# Fitting an antibody to a BrnT family toxin

The antibody Fv studied here covers a patch of strands on a bacterial BrnT family toxin, along with neighbouring loops and a helix. This surface mixes exposed nonpolar side chains with charged groups and backbone atoms available for hydrogen bonding.

Target sequence: MMNKLLLQLNELIEFDSQKRFQTLLERGLDFARAGEIFSGTIHTSPDLRQSYGESRFITLGFLDGRLTVVVWTPRGSRKRIISMRNANERENKEYSQGMDRP

Starting design: VH: EVQLVQSGAEVKKPGESLKISCKGSGYRFSLSTIGWVRQMPGKGLEWMGMINLLFDTTRYSPSFQGQVTISADKSITTAYLQWSSLKASDTAMYYCARGKYNDPVAIVDPWGQGTLVTVSS VL: DIVMTQTPLSSPVTLGQPASISCRSSQSRDDEEIILSFSWLQQRPGQPPRLLIYKTSTRFSGVPDRFSGSGAGTDFTLKISRVEAEDVGVYYCMQNLQVPHTFGGGTKVEIK

Backbone model:
Amino acid sequence: MMNKLLLQLNELIEFDSQKRFQTLLERGLDFARAGEIFSGTIHTSPDLRQSYGESRFITLGFLDGRLTVVVWTPRGSRKRIISMRNANERENKEYSQGMDRP
Amino acid sequence: EVQLVQSGAEVKKPGESLKISCKGSGYRFSLSTIGWVRQMPGKGLEWMGMINLLFDTTRYSPSFQGQVTISADKSITTAYLQWSSLKASDTAMYYCARGKYNDPVAIVDPWGQGTLVTVSS
Amino acid sequence: DIVMTQTPLSSPVTLGQPASISCRSSQSRDDEEIILSFSWLQQRPGQPPRLLIYKTSTRFSGVPDRFSGSGAGTDFTLKISRVEAEDVGVYYCMQNLQVPHTFGGGTKVEIK
Repeated sequence: MMNKLLLQLNELIEFDSQKRFQTLLERGLDFARAGEIFSGTIHTSPDLRQSYGESRFITLGFLDGRLTVVVWTPRGSRKRIISMRNANERENKEYSQGMDRP
Repeated sequence: EVQLVQSGAEVKKPGESLKISCKGSGYRFSLSTIGWVRQMPGKGLEWMGMINLLFDTTRYSPSFQGQVTISADKSITTAYLQWSSLKASDTAMYYCARGKYNDPVAIVDPWGQGTLVTVSS
Repeated sequence: DIVMTQTPLSSPVTLGQPASISCRSSQSRDDEEIILSFSWLQQRPGQPPRLLIYKTSTRFSGVPDRFSGSGAGTDFTLKISRVEAEDVGVYYCMQNLQVPHTFGGGTKVEIK
């Protein structure tokens, strides 16, 4: 059951292999594990930073208990991972306080 | 209840500045987006732009880029739409709307009640 | 930019009879994702727009089941099975997949 779920999640994720290895090397974050992030509690919003010629989204979710920021773009039913990083202190604070609410 | 409450109607002259507001309540303001929509008299809806409140980023429709400024003050859960120099063609009803995203689906609700802006010489 | 084209422009309907509104999105590379980010709005006279249908076919909370949405590819339809007096207003389709977000031109539903 676990292996089948992970395979299904991986079928929904794509990425550039060189970007994956670079991000893993520099940040310890693996694009191939993005499915784990999307299967948990997430918060997604449009990436408004630039005009990219494509729709991009920013998702906050957890990988190994750490809040992770994932930039991605749709490719049919799949998500193409553009970048991953750990959330900074301000993002962690705002996200945590958002859970406490109203 | 989740609400967006907009500032009241405005009557202005061409060349004047204006800043209208959209106050959110009943939800986590900073984990959403606020979009602004224009409706000219007797016309349809036009998307003007939006602000992503978590990342403090904005984007404008090309038709409105450089024409308005979208901003927010999260401490008072309020978004703003601002003109530095109004034109008569800015006469319209202006709506704000909350975007709540559930990967990748966006739910655009609620809408504010609207702010009528009348610009006449 | 994704262009949303609505037809008809006006739909006069006898009370209790069905109404059908069409919306076509311009071609984008990711037509399947438009289905996920496609919505219908209702604007009653003198009121702000309100969400009726999101994700092409999911009714929003409090929307009567006489409203239904469907779509495939770039072609989307809103149906009102039995029009009531309170359904008078203008209906807009909307996509929020790509920035800028875009609306259809609107369809006025009125009782004849």

Numbering runs sequentially along each chain and follows no antibody scheme. Every structure and outcome here comes from computation, with nothing measured. Each trial is compared with the working design, meaning the best one so far.

## Trial 1: light-chain E33L

Q: What does light-chain E33L do in CDR-L1?

A: Predicted affinity stays about the same. The glutamate lies against target P74, R75 and G76 and hydrogen-bonds to the backbone of R75 and G76. Leucine keeps only the P74 contact, suggesting that those bonds bring little net benefit. The glutamate stays.

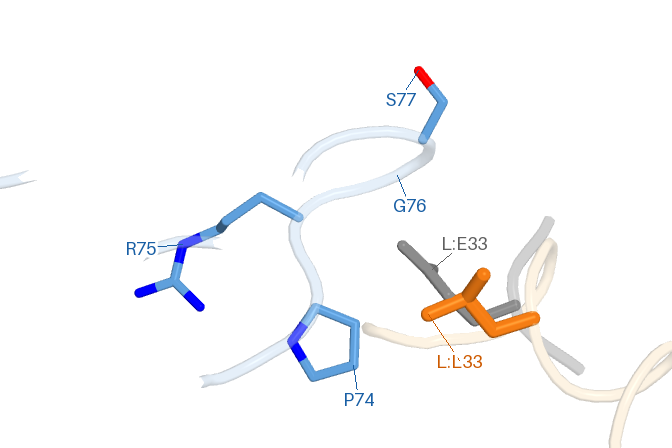
Light-chain E33L, with the old side chain gray, the new one orange, and target P74, R75 and G76 blue. In every panel, a dashed line is a polar contact in that particular model; the discussion ignores those that don't recur across predictions.

## Trial 2: light-chain Q98L

Q: How does light-chain Q98L fare in CDR-L3?

A: It ranks about level and is set aside. Glutamine grazes target S55, whereas leucine rests against E54 and S55. However, light-chain L97 loses its backbone hydrogen bond to target S55, perhaps cancelling the added packing.

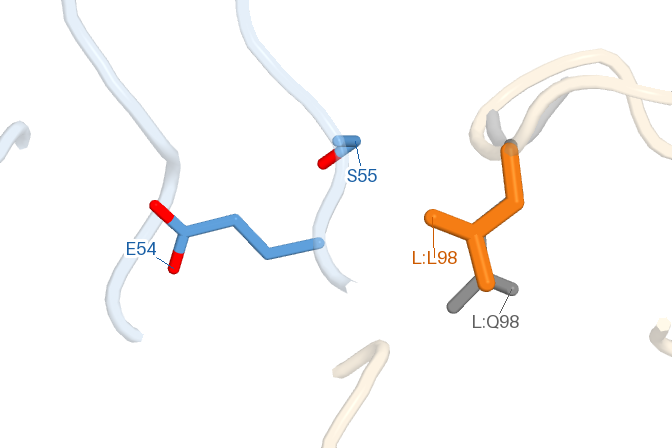
Light-chain Q98L beside target E54 and S55.

## Trial 3: heavy-chain R59S

Q: What follows when heavy-chain R59S shortens a CDR-H2 side chain?

A: Predicted binding is essentially unchanged, and arginine remains. Serine still touches target L48 but gives up the hydrogen bond to the Q50 backbone, while heavy-chain Y101 loses contact with target T44. Both interactions appear dispensable here.

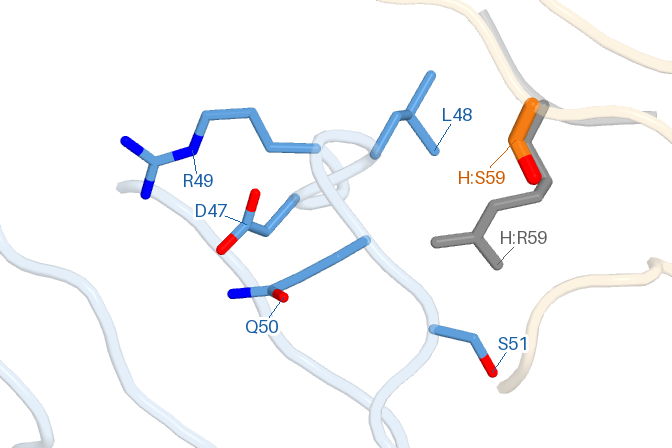
Heavy-chain R59S near target L48, Q50 and S51.

## Trial 4: heavy-chain F55Y

Q: Heavy-chain F55Y adds a hydroxyl in CDR-H2. What is the effect?

A: Predicted affinity increases. Phenylalanine sits against target I58 and L60. Tyrosine keeps I58 and trades L60 for packing and a hydrogen bond with helix residue E91. A ring with a polar tip plausibly suits this border between nonpolar and acidic surface. F55Y joins the working design.

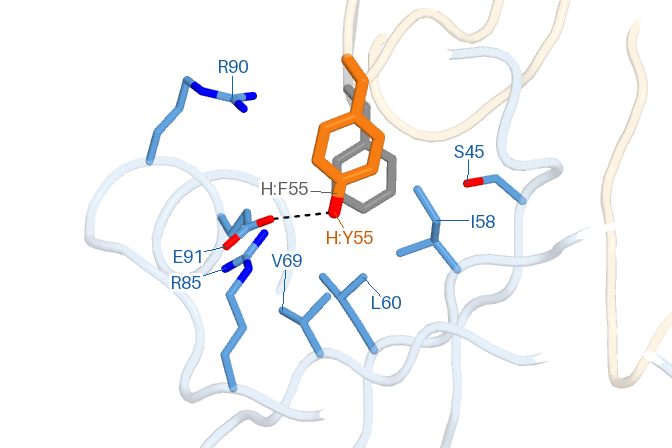
Heavy-chain F55Y among target I58, L60 and E91.

## Trial 5: heavy-chain M50Y/D103Y

Q: What happens when heavy-chain M50Y/D103Y places tyrosines in CDR-H2 and CDR-H3?

A: The modelled interaction gets much weaker, and the pair is dropped. Beforehand, methionine touches target P46 and L48, and aspartate forms a salt bridge with target K79. The variant cannot be placed reliably on the target. Crowding by the rings is possible, but neither substitution can be singled out.

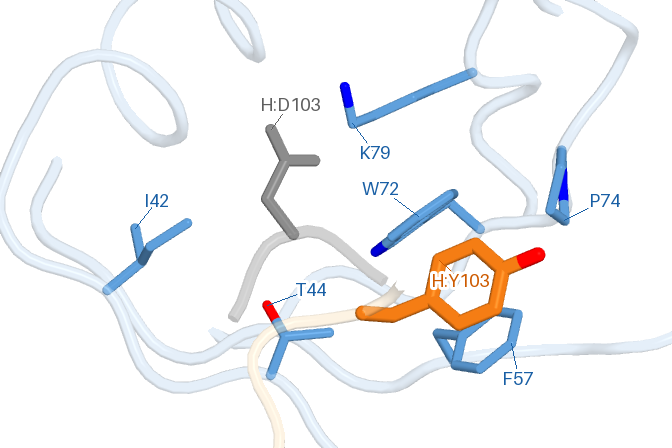
Heavy-chain D103Y with target F57, W72 and K79.

## Trial 6: heavy-chain N52D/Y55E

Q: How does an acidic pair in CDR-H2, heavy-chain N52D/Y55E, compare?

A: It ranks far lower and is discarded. Asparagine hydrogen-bonds to target S45 and the P46 backbone and touches L48, while tyrosine engages target I58 and E91. The new contacts are uncertain. Chemically, aspartate lacks asparagine's side-chain hydrogen-bond donor, and glutamate could repel target E91, so either might contribute.

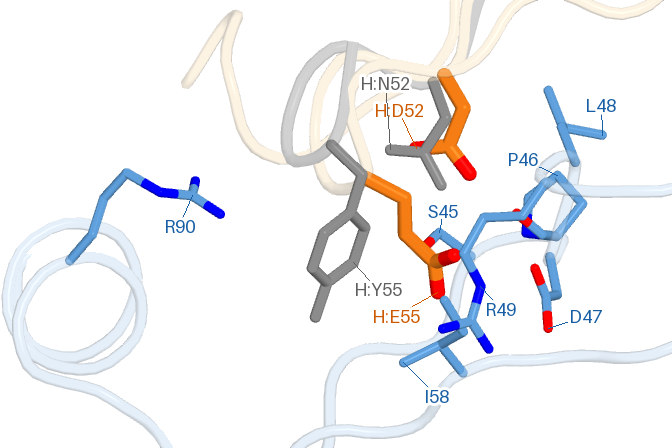
Heavy-chain N52D/Y55E laid onto the earlier design's pose, near target S45, P46 and I58.

## Trial 7: heavy-chain Y101F

Q: Heavy-chain Y101F removes a hydroxyl in CDR-H3. What follows?

A: Predicted affinity holds roughly steady. The ring still covers target T44, S45 and P46, though it loses F57. The hydroxyl seems to add little in this setting, and the working design keeps tyrosine.

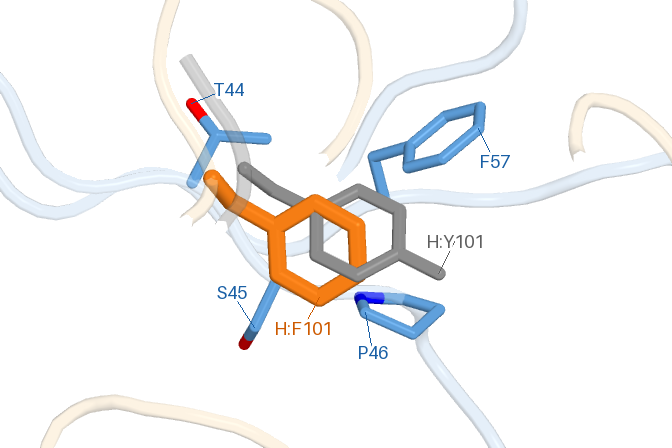
Heavy-chain Y101F against target T44, S45, P46 and F57.

## Trial 8: heavy-chain R59H

Q: What does heavy-chain R59H do in CDR-H2?

A: It is predicted to diminish binding sharply, so arginine stays. In the working design, arginine touches target L48 and S51 and hydrogen-bonds to the Q50 backbone. Histidine yields no dependable model of the complex. Since serine is tolerated in the starting design, losing charge or length is an unconvincing explanation. The ring may fit poorly, but the contacts do not settle it.

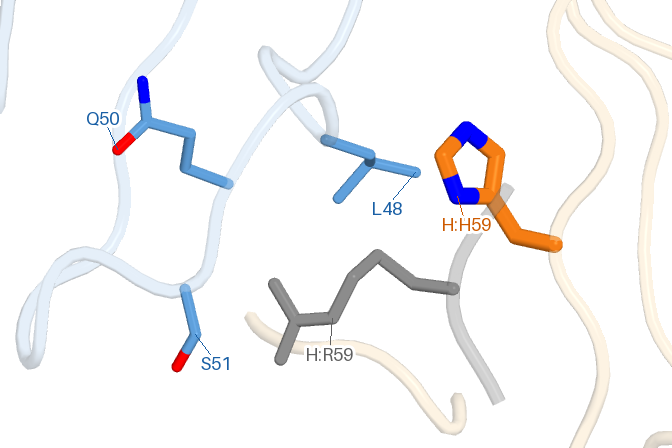
Heavy-chain R59H beside target L48, Q50 and S51.

## Trial 9: heavy-chain Y55L/R59S

Q: Where does heavy-chain Y55L/R59S, both in CDR-H2, leave the design?

A: Predicted binding is much weaker, and neither substitution is kept. The variant's placement is unclear, but leucine cannot reproduce tyrosine's hydrogen bond to target E91, and serine probably cannot reach the Q50 backbone. The neutral result for R59S alone casts suspicion on Y55L, although that result predates F55Y and the effect could be joint.

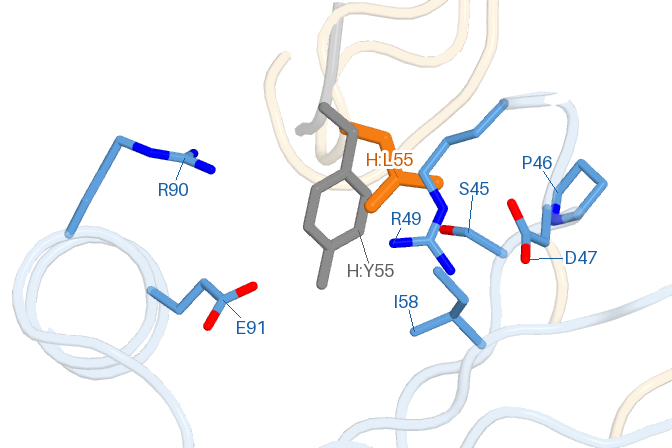
Heavy-chain Y55L near target I58, R90 and E91.

## Trial 10: heavy-chain R59K

Q: And what of heavy-chain R59K in the same loop?

A: The modelled interaction is about as strong as before. Lysine keeps the target L48 contact and hydrogen-bonds to S51 in place of the Q50 backbone. A flexible side chain apparently finds a comparable partner on this target loop. Arginine is retained.

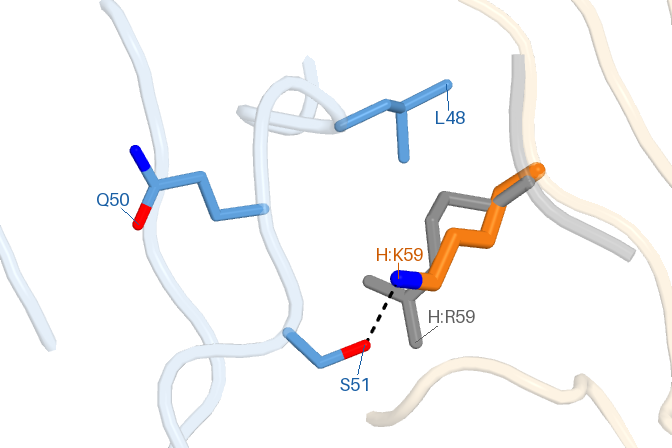
Heavy-chain R59K with target L48, Q50 and S51.

## Trial 11: heavy-chain Y101A/light-chain L97V

Q: What comes of changing both CDR3 loops with heavy-chain Y101A/light-chain L97V?

A: Predicted affinity decreases greatly, and the pair is rejected. Tyrosine spans target T44, S45, P46 and F57, while leucine touches F57 and bonds through its backbone to target S55. No trustworthy arrangement emerges for the variant. The smaller side chains may leave the F57 patch uncovered, but their separate effects are unknown.

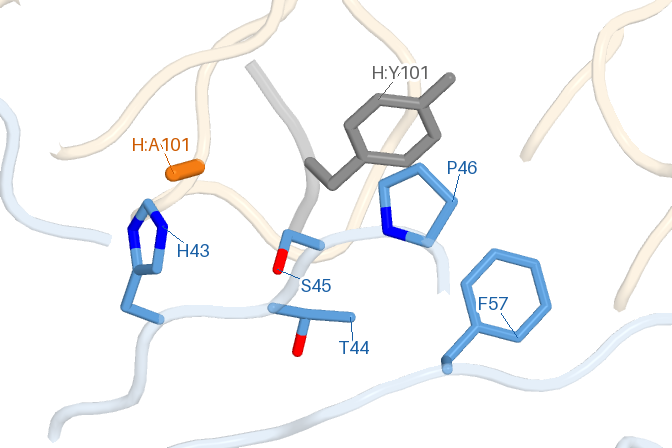
Heavy-chain Y101A laid onto the earlier design's pose, near target T44, P46 and F57.

## Trial 12: heavy-chain N102G

Q: How does the design respond to heavy-chain N102G in CDR-H3?

A: Its rank hardly moves. Neither asparagine nor glycine makes lasting contact with the target, which probably explains the indifference. Asparagine stays.

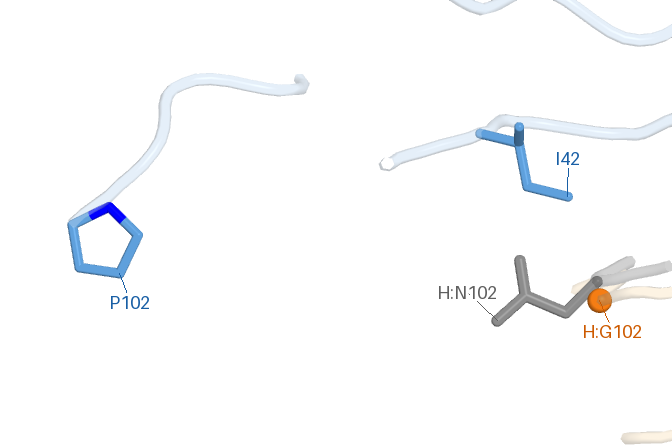
Heavy-chain N102G with target I42 and P102.

## Trial 13: heavy-chain T58V

Q: Heavy-chain T58V swaps a hydroxyl for a methyl in CDR-H2. What results?

A: Predicted binding remains similar, and threonine is kept. These similarly shaped residues only brush target L48, so polarity here seems to matter little.

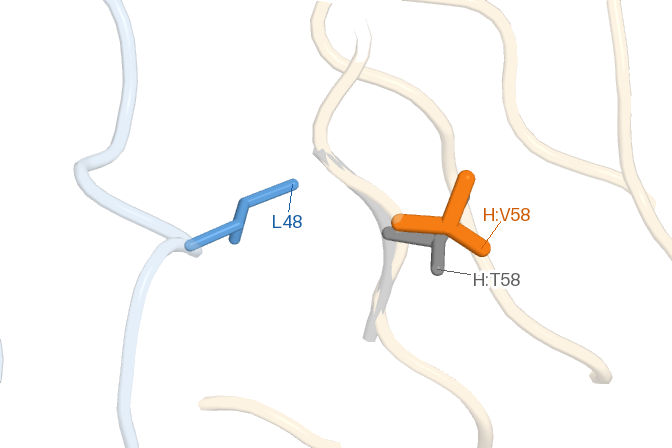
Heavy-chain T58V beside target L48.

## Trial 14: heavy-chain L31I/D103G

Q: What does heavy-chain L31I/D103G do across CDR-H1 and CDR-H3?

A: The modelled interaction gets stronger. Isoleucine preserves leucine's backbone hydrogen bond to target H43, and its packing shifts from target Y95 to H43, E94 and D100. Glycine gives up the salt bridge to target K79 and only skims T44, F57 and W72. Light-chain R29 also comes near the like-charged target R75.

Better packing or a more flexible CDR-H3 may outweigh these electrostatic costs, but the credit cannot be divided. Both substitutions enter the working design.

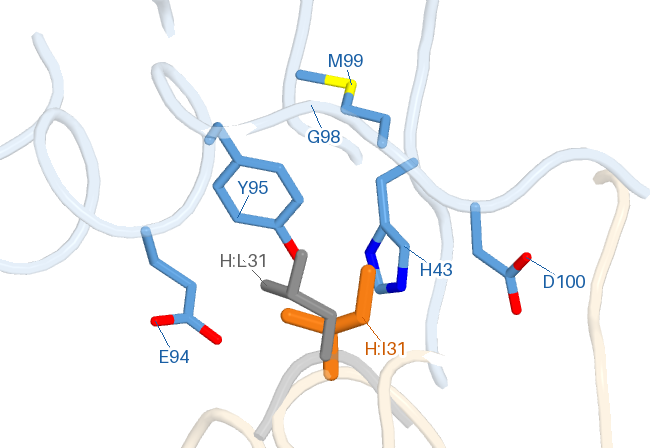
Heavy-chain L31I among target H43, E94, Y95 and D100.

## Trial 15: heavy-chain Y101F

Q: How does heavy-chain Y101F fare in this working design?

A: It is predicted to boost binding and is carried forward. Phenylalanine keeps target P46 and F57 but loses T44. Heavy-chain P104 now meets target P74, and light-chain R29 no longer lies near target R75, while heavy-chain T33 and M50 lose contact with target P46.

The new packing and relief of repulsion may explain the gain. Because the same substitution is neutral in trial 7, its benefit appears to depend on L31I/D103G.

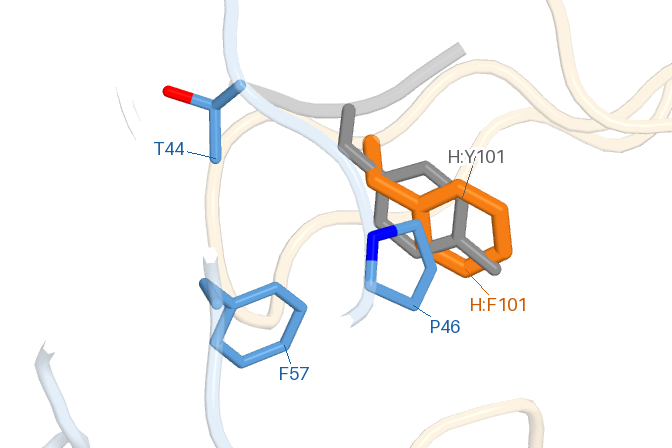
Heavy-chain Y101F beside target T44, P46 and F57.

## The resulting design: heavy-chain L31I/F55Y/Y101F/D103G

The best design overall carries heavy-chain L31I/F55Y/Y101F/D103G and the original light chain. It ranks far higher than the start, and its interface is predicted with confidence.

Final sequence: VH: EVQLVQSGAEVKKPGESLKISCKGSGYRFSISTIGWVRQMPGKGLEWMGMINLLYDTTRYSPSFQGQVTISADKSITTAYLQWSSLKASDTAMYYCARGKFNGPVAIVDPWGQGTLVTVSS VL: DIVMTQTPLSSPVTLGQPASISCRSSQSRDDEEIILSFSWLQQRPGQPPRLLIYKTSTRFSGVPDRFSGSGAGTDFTLKISRVEAEDVGVYYCMQNLQVPHTFGGGTKVEIK

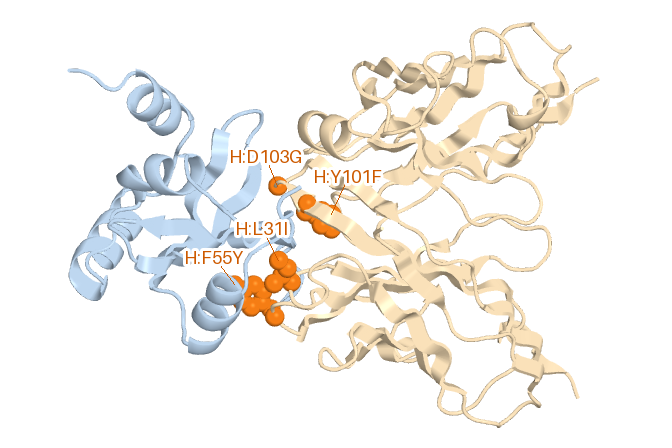
The whole final complex, with the target pale blue, the binder pale orange, and side chains that differ from the start as orange spheres.

## What this target wants from a binder

The predictions favor a close fit from CDR-H2. Heavy-chain N52 offers an amide to target S45 and the P46 backbone, and heavy-chain Y55 offers a ring to target I58 and a hydroxyl to E91. Heavy-chain position 59, beside target L48, accepts arginine or lysine, and serine in the starting design.

Nonpolar side chains cover target F57, supplied by heavy-chain F101 and light-chain L97. That phenylalanine is favored over tyrosine in the company of heavy-chain I31 and G103. At the helix, heavy-chain R28 and S30 give target E94 charged and polar partners, though neither position is tested.

The predictions argue against histidine at heavy-chain 59 and, as combinations, against tyrosines at heavy-chain 50 and 103, acids at 52 and 55, heavy-chain Y55L/R59S, and shrinking heavy-chain 101 together with light-chain 97. They also favor retesting a neutral substitution once its neighbours change.